Scientist: The target is a NUDIX domain-containing protein from a Phycisphaerae bacterium: MRLRRPATIYVQEGTFVPDRSSLDEVDSRFTKLCKQNPAVYDGRILHVLGVHRNGHGGANIHAMECAYRFYAVQTESYDLGIRPLGVKGITMFKTSYLWGKRSRHVHQYKQAWEYVPAGCVEPGKQPDDAILQELQEEVGLAVTGNPIQVGIVFDEHARTWELIYKLESSSGTVCKNDEYEEIQWISGDKLPSGRSPIAEIMLGYA

The starting binder is a nanobody: QVQLQESGGGLVQPGGSLRLSCAASGTTLEYSTVGWYRQAPGKERELVASIKGFFRAYYAESVEGRFTISRDNVKNTLYLQMNSLKPEDTAMYYCRDRRTNSWGQGTQVTVSS

Where does it sit?

Colleague: Numbering each chain sequentially, its CDR2 lies against the target's stretch from Asn37 to Ile45, plus Tyr68. The site also has an acidic region, including Glu122, Glu134, Glu137, Glu138, Asp178 and Glu179. All structures and binding effects here come from calculation, not experiment. Each variant is compared with the reference, the best design so far.

Scientist: Take K52Y+F55I. In the binder's CDR2, Lys52 forms salt bridges with the target's Glu134, Glu138 and Glu179, and Phe55's backbone hydrogen-bonds to Asn37.

Colleague: Predicted affinity falls sharply, and no reliable pose emerges. Tyrosine cannot replace lysine's positive charge among those glutamates, though Ile55 may also contribute.

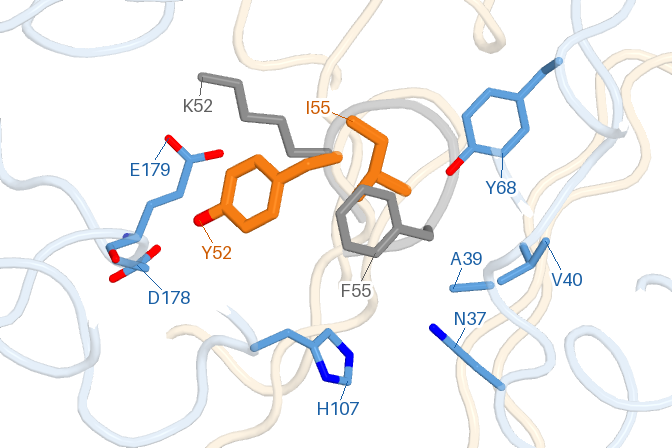
K52Y+F55I overlaid on the reference pose near Asn37, Tyr68 and Glu179, with old side chains gray, new ones orange and target residues blue. Dashes in these pictures mark polar contacts in a single prediction; a bond that most other predictions lack is treated as absent in the text.

Scientist: What about F54W+A57P? Phe54 pairs its backbone with the target's Tyr41 and rests against Tyr41, Gly43, Ile45 and Tyr68. Ala57 grazes Asn37 and Ala39.

Colleague: It is a much poorer predicted binder, with no settled placement. Tryptophan may be too bulky, or proline may distort CDR2.

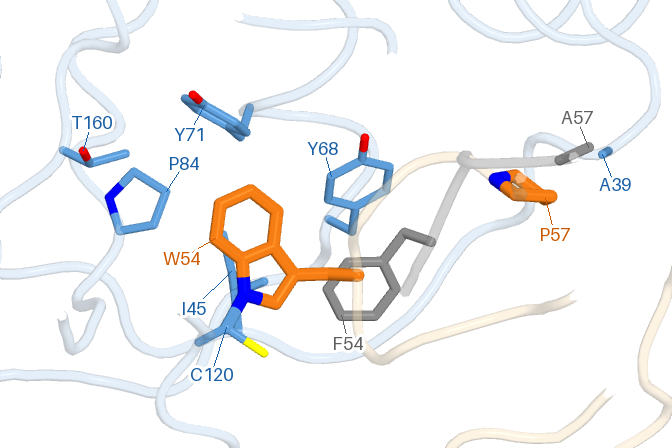
F54W+A57P with the target's Ala39, Ile45, Tyr68 and Cys120.

Scientist: And K52Y+F54L, changing both the lysine among the glutamates and the ring beside Ile45?

Colleague: The calculation strongly disfavors it and cannot place it confidently. Losing the charge is again suspect, but so is losing the ring.

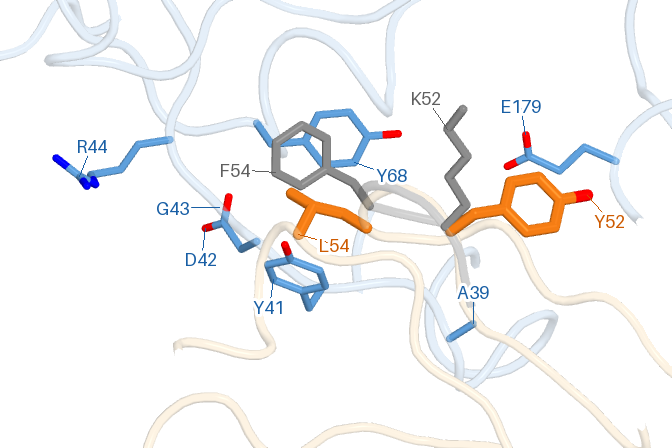
K52Y+F54L overlaid on the reference pose near the target's Tyr41, Tyr68 and Glu179.

Scientist: T33P+R99Q? Thr33 in CDR1 hydrogen-bonds to the target's Glu137. Arg99 in CDR3 forms salt bridges with Glu122 and Glu137 and touches Gln133, with the like-charged Lys125 nearby.

Colleague: It is far less likely to bind, by the model, and its position is uncertain. Removing both a hydroxyl and a positive charge plausibly leaves Glu137 poorly partnered.

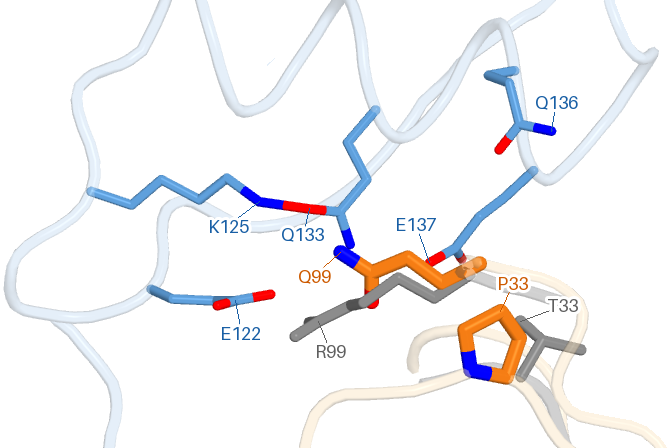
T33P+R99Q overlaid on the reference pose near the target's Glu122, Gln133 and Glu137.

Scientist: In Y31L+F55Q, CDR1's Tyr31 hydrogen-bonds to the backbone of the target's Arg44 and lies against Glu122, while Phe55 bonds to Asn37.

Colleague: Computed binding goes down steeply, leaving no dependable pose. Leucine lacks tyrosine's reach and hydroxyl, which may matter, but the glutamine's effect cannot be separated.

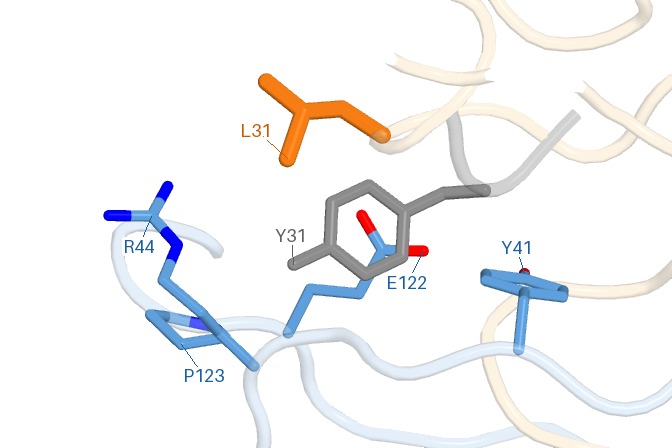
Y31L with the target's Tyr41, Arg44 and Glu122.

Scientist: How does T33S+F54P fare? Thr33 bonds to the target's Glu137, and Phe54 to the backbone of Tyr41.

Colleague: Predicted affinity drops a long way, without a convincing complex. Serine keeps a hydroxyl, whereas proline has neither an aromatic ring nor a backbone NH, making it the likelier cause.

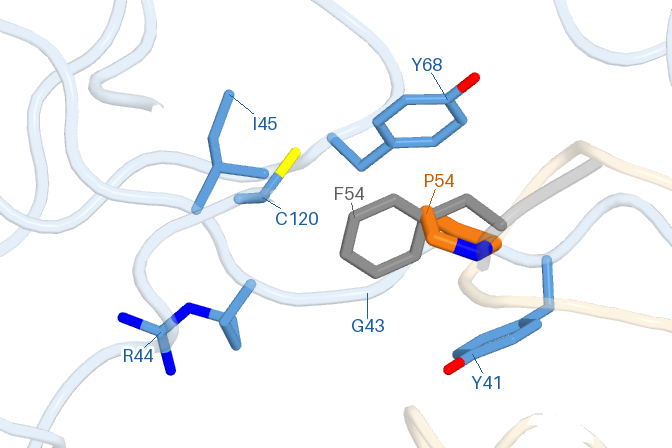
F54P with the target's Tyr41, Gly43, Ile45 and Tyr68.

Scientist: F55P+R99G alters the backbone contact with the target's Asn37 and the arginine between Glu122 and Glu137.

Colleague: That is heavily disfavored by the calculation, which finds no clear pose. Proline constrains the loop and glycine cannot form salt bridges, so either could be responsible.

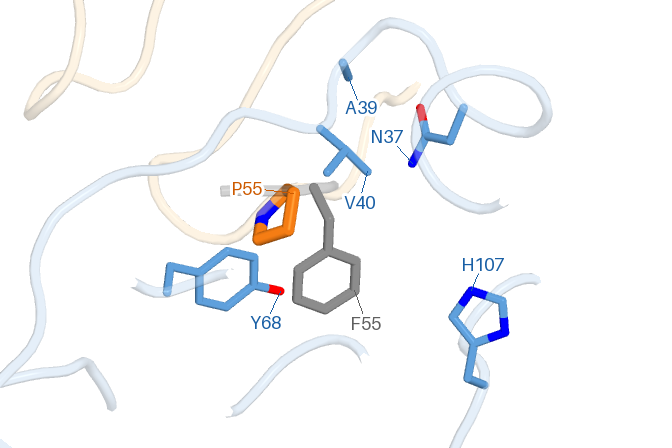
F55P overlaid on the reference pose near the target's Asn37, Val40 and Tyr68.

Scientist: E30N+F54I? Glu30 in CDR1 leans on the target's Tyr41, which Phe54 also touches.

Colleague: By the model, it is much less likely to bind, and its placement is unresolved. Branched isoleucine may fill the flat ring's space poorly, although Asn30 could share the blame.

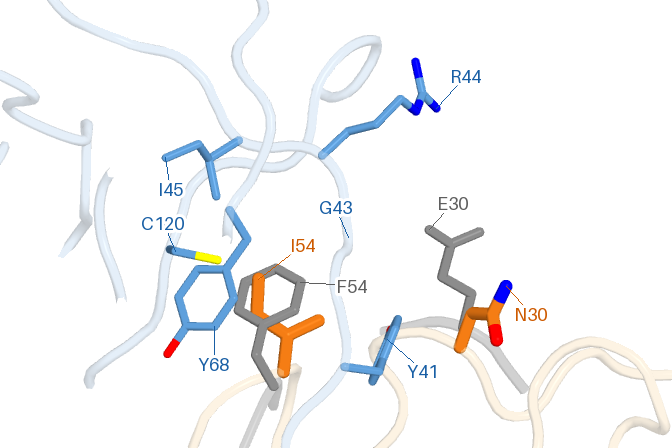
E30N+F54I with the target's Tyr41, Ile45 and Tyr68.

Scientist: Then G53M+F54Y. Gly53 makes no consistent target contact, and Phe54 sits against Gly43, Ile45 and Tyr68.

Colleague: Computed binding goes far down, with no trustworthy pose. Glycine may permit a turn that methionine cannot, but this pair alone cannot clear the tyrosine.

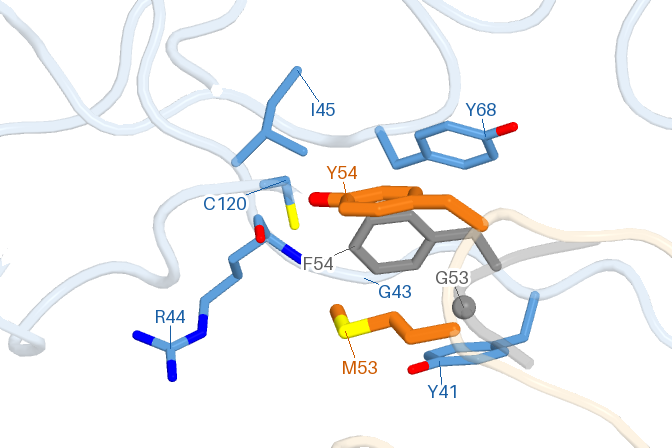
G53M+F54Y overlaid on the reference pose near the target's Tyr41, Arg44 and Ile45.

Scientist: What of E30R+F54L, again changing two neighbors of the target's Tyr41?

Colleague: It is a poorer predicted binder. Arg30 still touches Tyr41, and Leu54 keeps the backbone bond and most of the packing but no longer reaches Ile45. The binder's Arg99 also loses its salt bridge to Glu137. Leucine probably underfills the space, though Arg30's part is unknown.

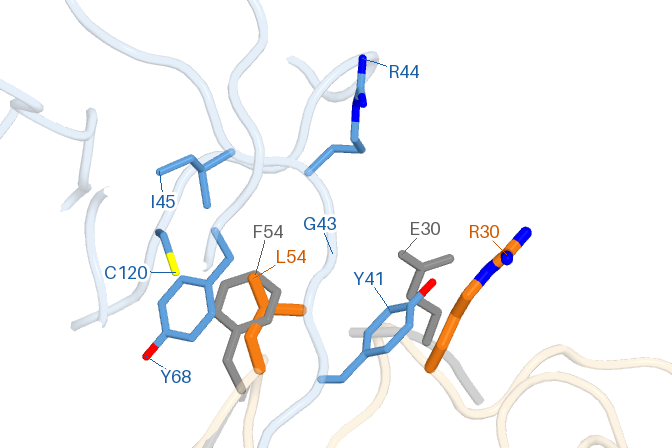
E30R+F54L with the target's Tyr41, Gly43, Ile45 and Tyr68.

Scientist: And E30G+F54Y? Glu30 rests on the target's Tyr41, and Phe54 extends to Ile45.

Colleague: Predicted affinity rises, and this becomes the reference. Gly30 only brushes Tyr41. Tyr54 keeps the backbone bond, reaches Cys120 and hydrogen-bonds to Arg44's backbone. Elsewhere, the binder's Tyr31 meets Tyr41 and its Arg71 bonds to Ala39's backbone. The added hydroxyl plausibly helps, though Gly30 may too. Since tyrosine can fit, Met53 looks the likelier problem in G53M+F54Y.

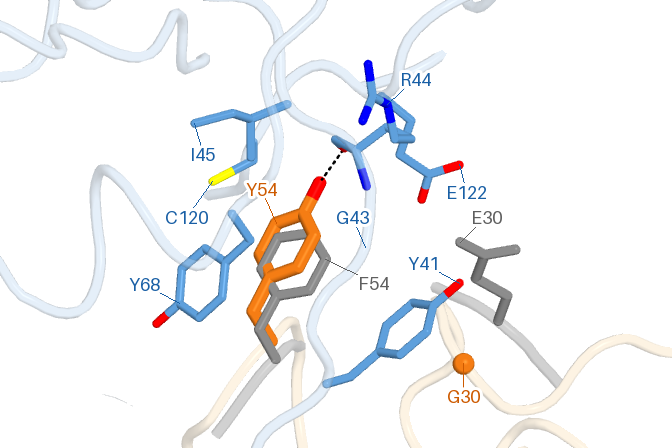
E30G+F54Y with the target's Tyr41, Arg44, Ile45 and Cys120.

Scientist: From there, A57P+R99D? Ala57 skims the target's Asn37 and Ala39, while Arg99 pairs with Glu122 and Glu137.

Colleague: The calculation strongly disfavors it, and no firm pose results. Aspartate would face two glutamates and should be repelled, while proline may also strain CDR2.

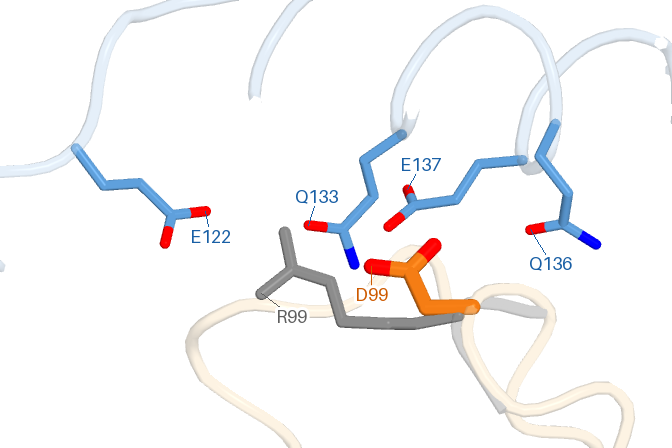
R99D overlaid on the reference pose near the target's Glu122, Gln133 and Glu137.

Scientist: F55A+Y58I? Phe55 bonds to the target's Asn37 through its backbone, and Tyr58 in CDR2 lies against His105 and Glu179.

Colleague: Computed binding goes up, so both carry forward. Ala55 keeps the Asn37 bond and nestles against Val40 and Tyr68, and Ile58 retains Glu179 but not His105. The binder's Tyr31 trades Tyr41 and Arg44 for packing against Cys120 and hydrogen bonds to its backbone and to Glu134. Smaller side chains may let the loops seat closer, but neither substitution is isolated.

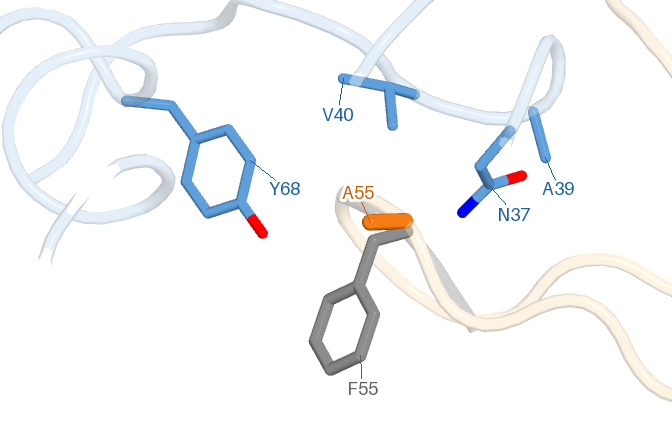
F55A with the target's Asn37, Ala39, Val40 and Tyr68.

Scientist: How about T33S+A57T? Thr33 now touches the target's Glu137 and hydrogen-bonds to it through both backbone and side chain. Ala57 lightly touches Asn37 and Ala39.

Colleague: It is a better predicted binder and becomes the reference. Ser33 hardly meets Glu137, and Thr57 makes only glancing contact with Asn37, Ala39 and His105, so their own contacts don't explain the gain. A subtle reseating may, because the binder's Lys52, Tyr54 and Arg71 gain packing against Glu138, Arg44 and Ala39, respectively.

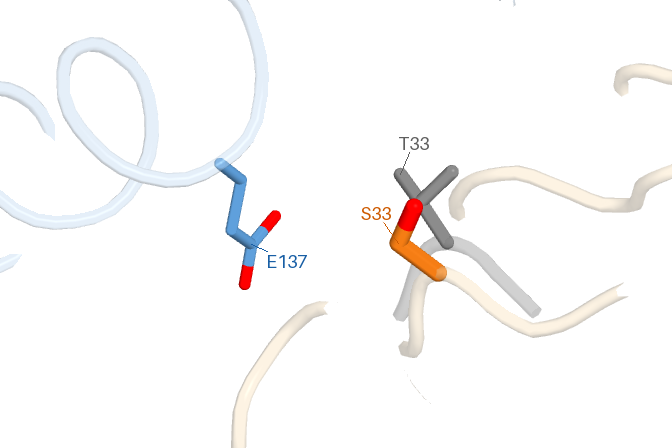
T33S with the target's Glu137.

Scientist: Y54W+R99L? Tyr54 sits among the target's Tyr41, Gly43, Arg44, Ile45, Tyr68 and Cys120, and Arg99 still bridges Glu122 and Glu137.

Colleague: Predicted affinity falls steeply, and the pose becomes unreliable. Tryptophan may crowd that pocket, and leucine offers the glutamates no charge.

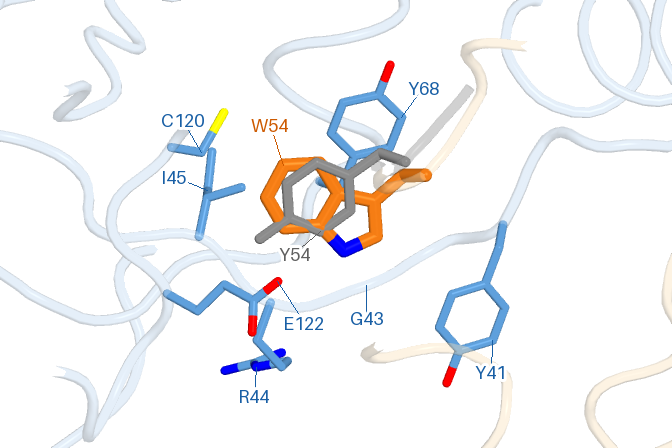
Y54W with the target's Tyr41, Arg44, Ile45 and Cys120.

Scientist: G30L+Y54I? Gly30 just grazes the target's Tyr41, and Tyr54 bonds to the backbones of Tyr41 and Arg44.

Colleague: It is far less likely to bind, by the model. Leu30 contacts Tyr41, and Ile54 keeps the Tyr41 bond but loses Arg44, Ile45 and Cys120. The binder's Tyr31 swings from Cys120 and Glu134 back to Arg44, and its Glu61 gains a salt bridge with Arg104. The emptier pocket probably outweighs the new contacts, though Leu30 may also disturb CDR1.

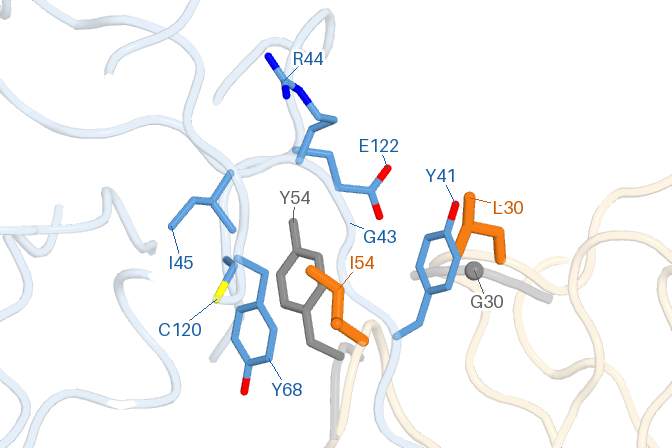
G30L+Y54I with the target's Tyr41, Arg44, Ile45 and Cys120.

Scientist: Y54V+A55G? Tyr54 reaches the target's Ile45 and Cys120, and Ala55 sits against Val40 and Tyr68.

Colleague: Computed binding goes down sharply, with no credible placement. Both substitutions strip away packing, and glycine may loosen the loop.

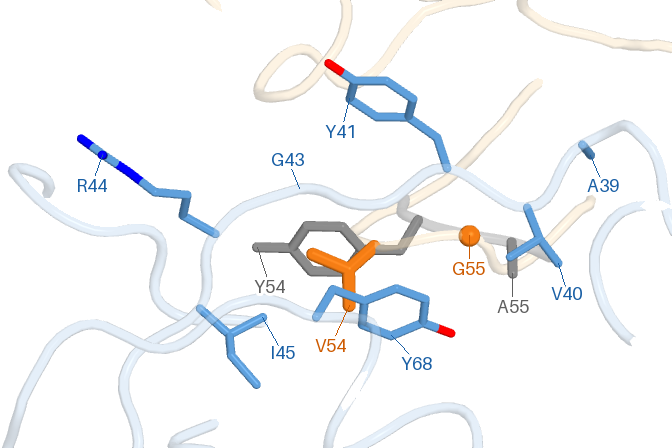
Y54V+A55G with the target's Val40, Tyr41, Ile45 and Tyr68.

Scientist: And Y54F+A55Y? Tyr54 hydrogen-bonds to the backbone of the target's Arg44, and Ala55 touches Val40 and Tyr68.

Colleague: It is a much poorer predicted binder. Both keep their backbone bonds, but Phe54 loses Arg44 and Cys120, and Tyr55 loses Val40 and Tyr68. The binder's Tyr31 leaves Cys120 and Glu134 for Tyr41 and Arg44. This resembles the starting arrangement, suggesting that the hydroxyl at 54, the small residue at 55, or both support the better fit.

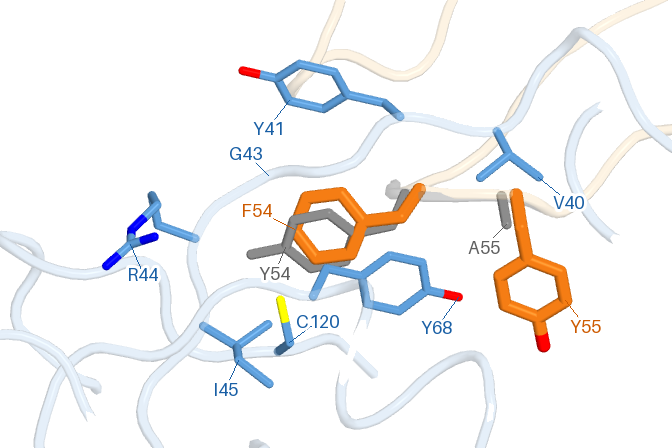
Y54F+A55Y with the target's Val40, Arg44, Tyr68 and Cys120.

Scientist: Which design comes out best overall?

Colleague: The one carrying E30G+T33S+F54Y+F55A+A57T+Y58I. It is a far better predicted binder than the start, with a confidently modelled interface: QVQLQESGGGLVQPGGSLRLSCAASGTTLGYSSVGWYRQAPGKERELVASIKGYARTIYAESVEGRFTISRDNVKNTLYLQMNSLKPEDTAMYYCRDRRTNSWGQGTQVTVSS

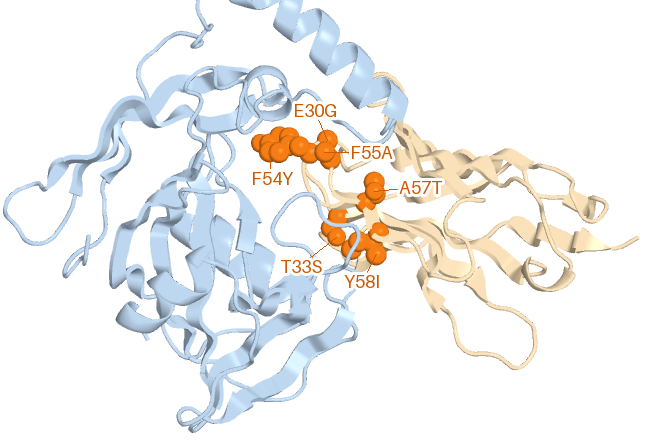
The final complex, with the target pale blue, the binder pale orange and side chains that differ from the start as orange spheres.

Scientist: So what does this target want from a binder?

Colleague: The predictions favor tyrosine at binder position 54, paired with the backbones of the target's Tyr41 and Arg44 and reaching Ile45, Tyr68 and Cys120. Beside it they favor alanine at 55, against Val40 and Tyr68, and a retained Tyr31 bonding to Cys120 and Glu134.

They also favor positive charge facing the acidic region: the binder's Lys52 toward Glu134, Glu138 and Glu179, and its Arg99 toward Glu122 and Glu137. Its Arg56 and Arg98 add salt bridges to Glu179 and Asp178, while framework residues, including Arg71, hold the target's Pro38 and Ala39. Binder positions 30, 33, 57 and 58 tolerate some change.

The predictions argue against losing the charge at 52 or 99, tryptophan or aliphatic residues at 54, replacing Gly53 with something bulky, and prolines in these loops. Because substitutions always came in pairs, each single-position preference remains an inference.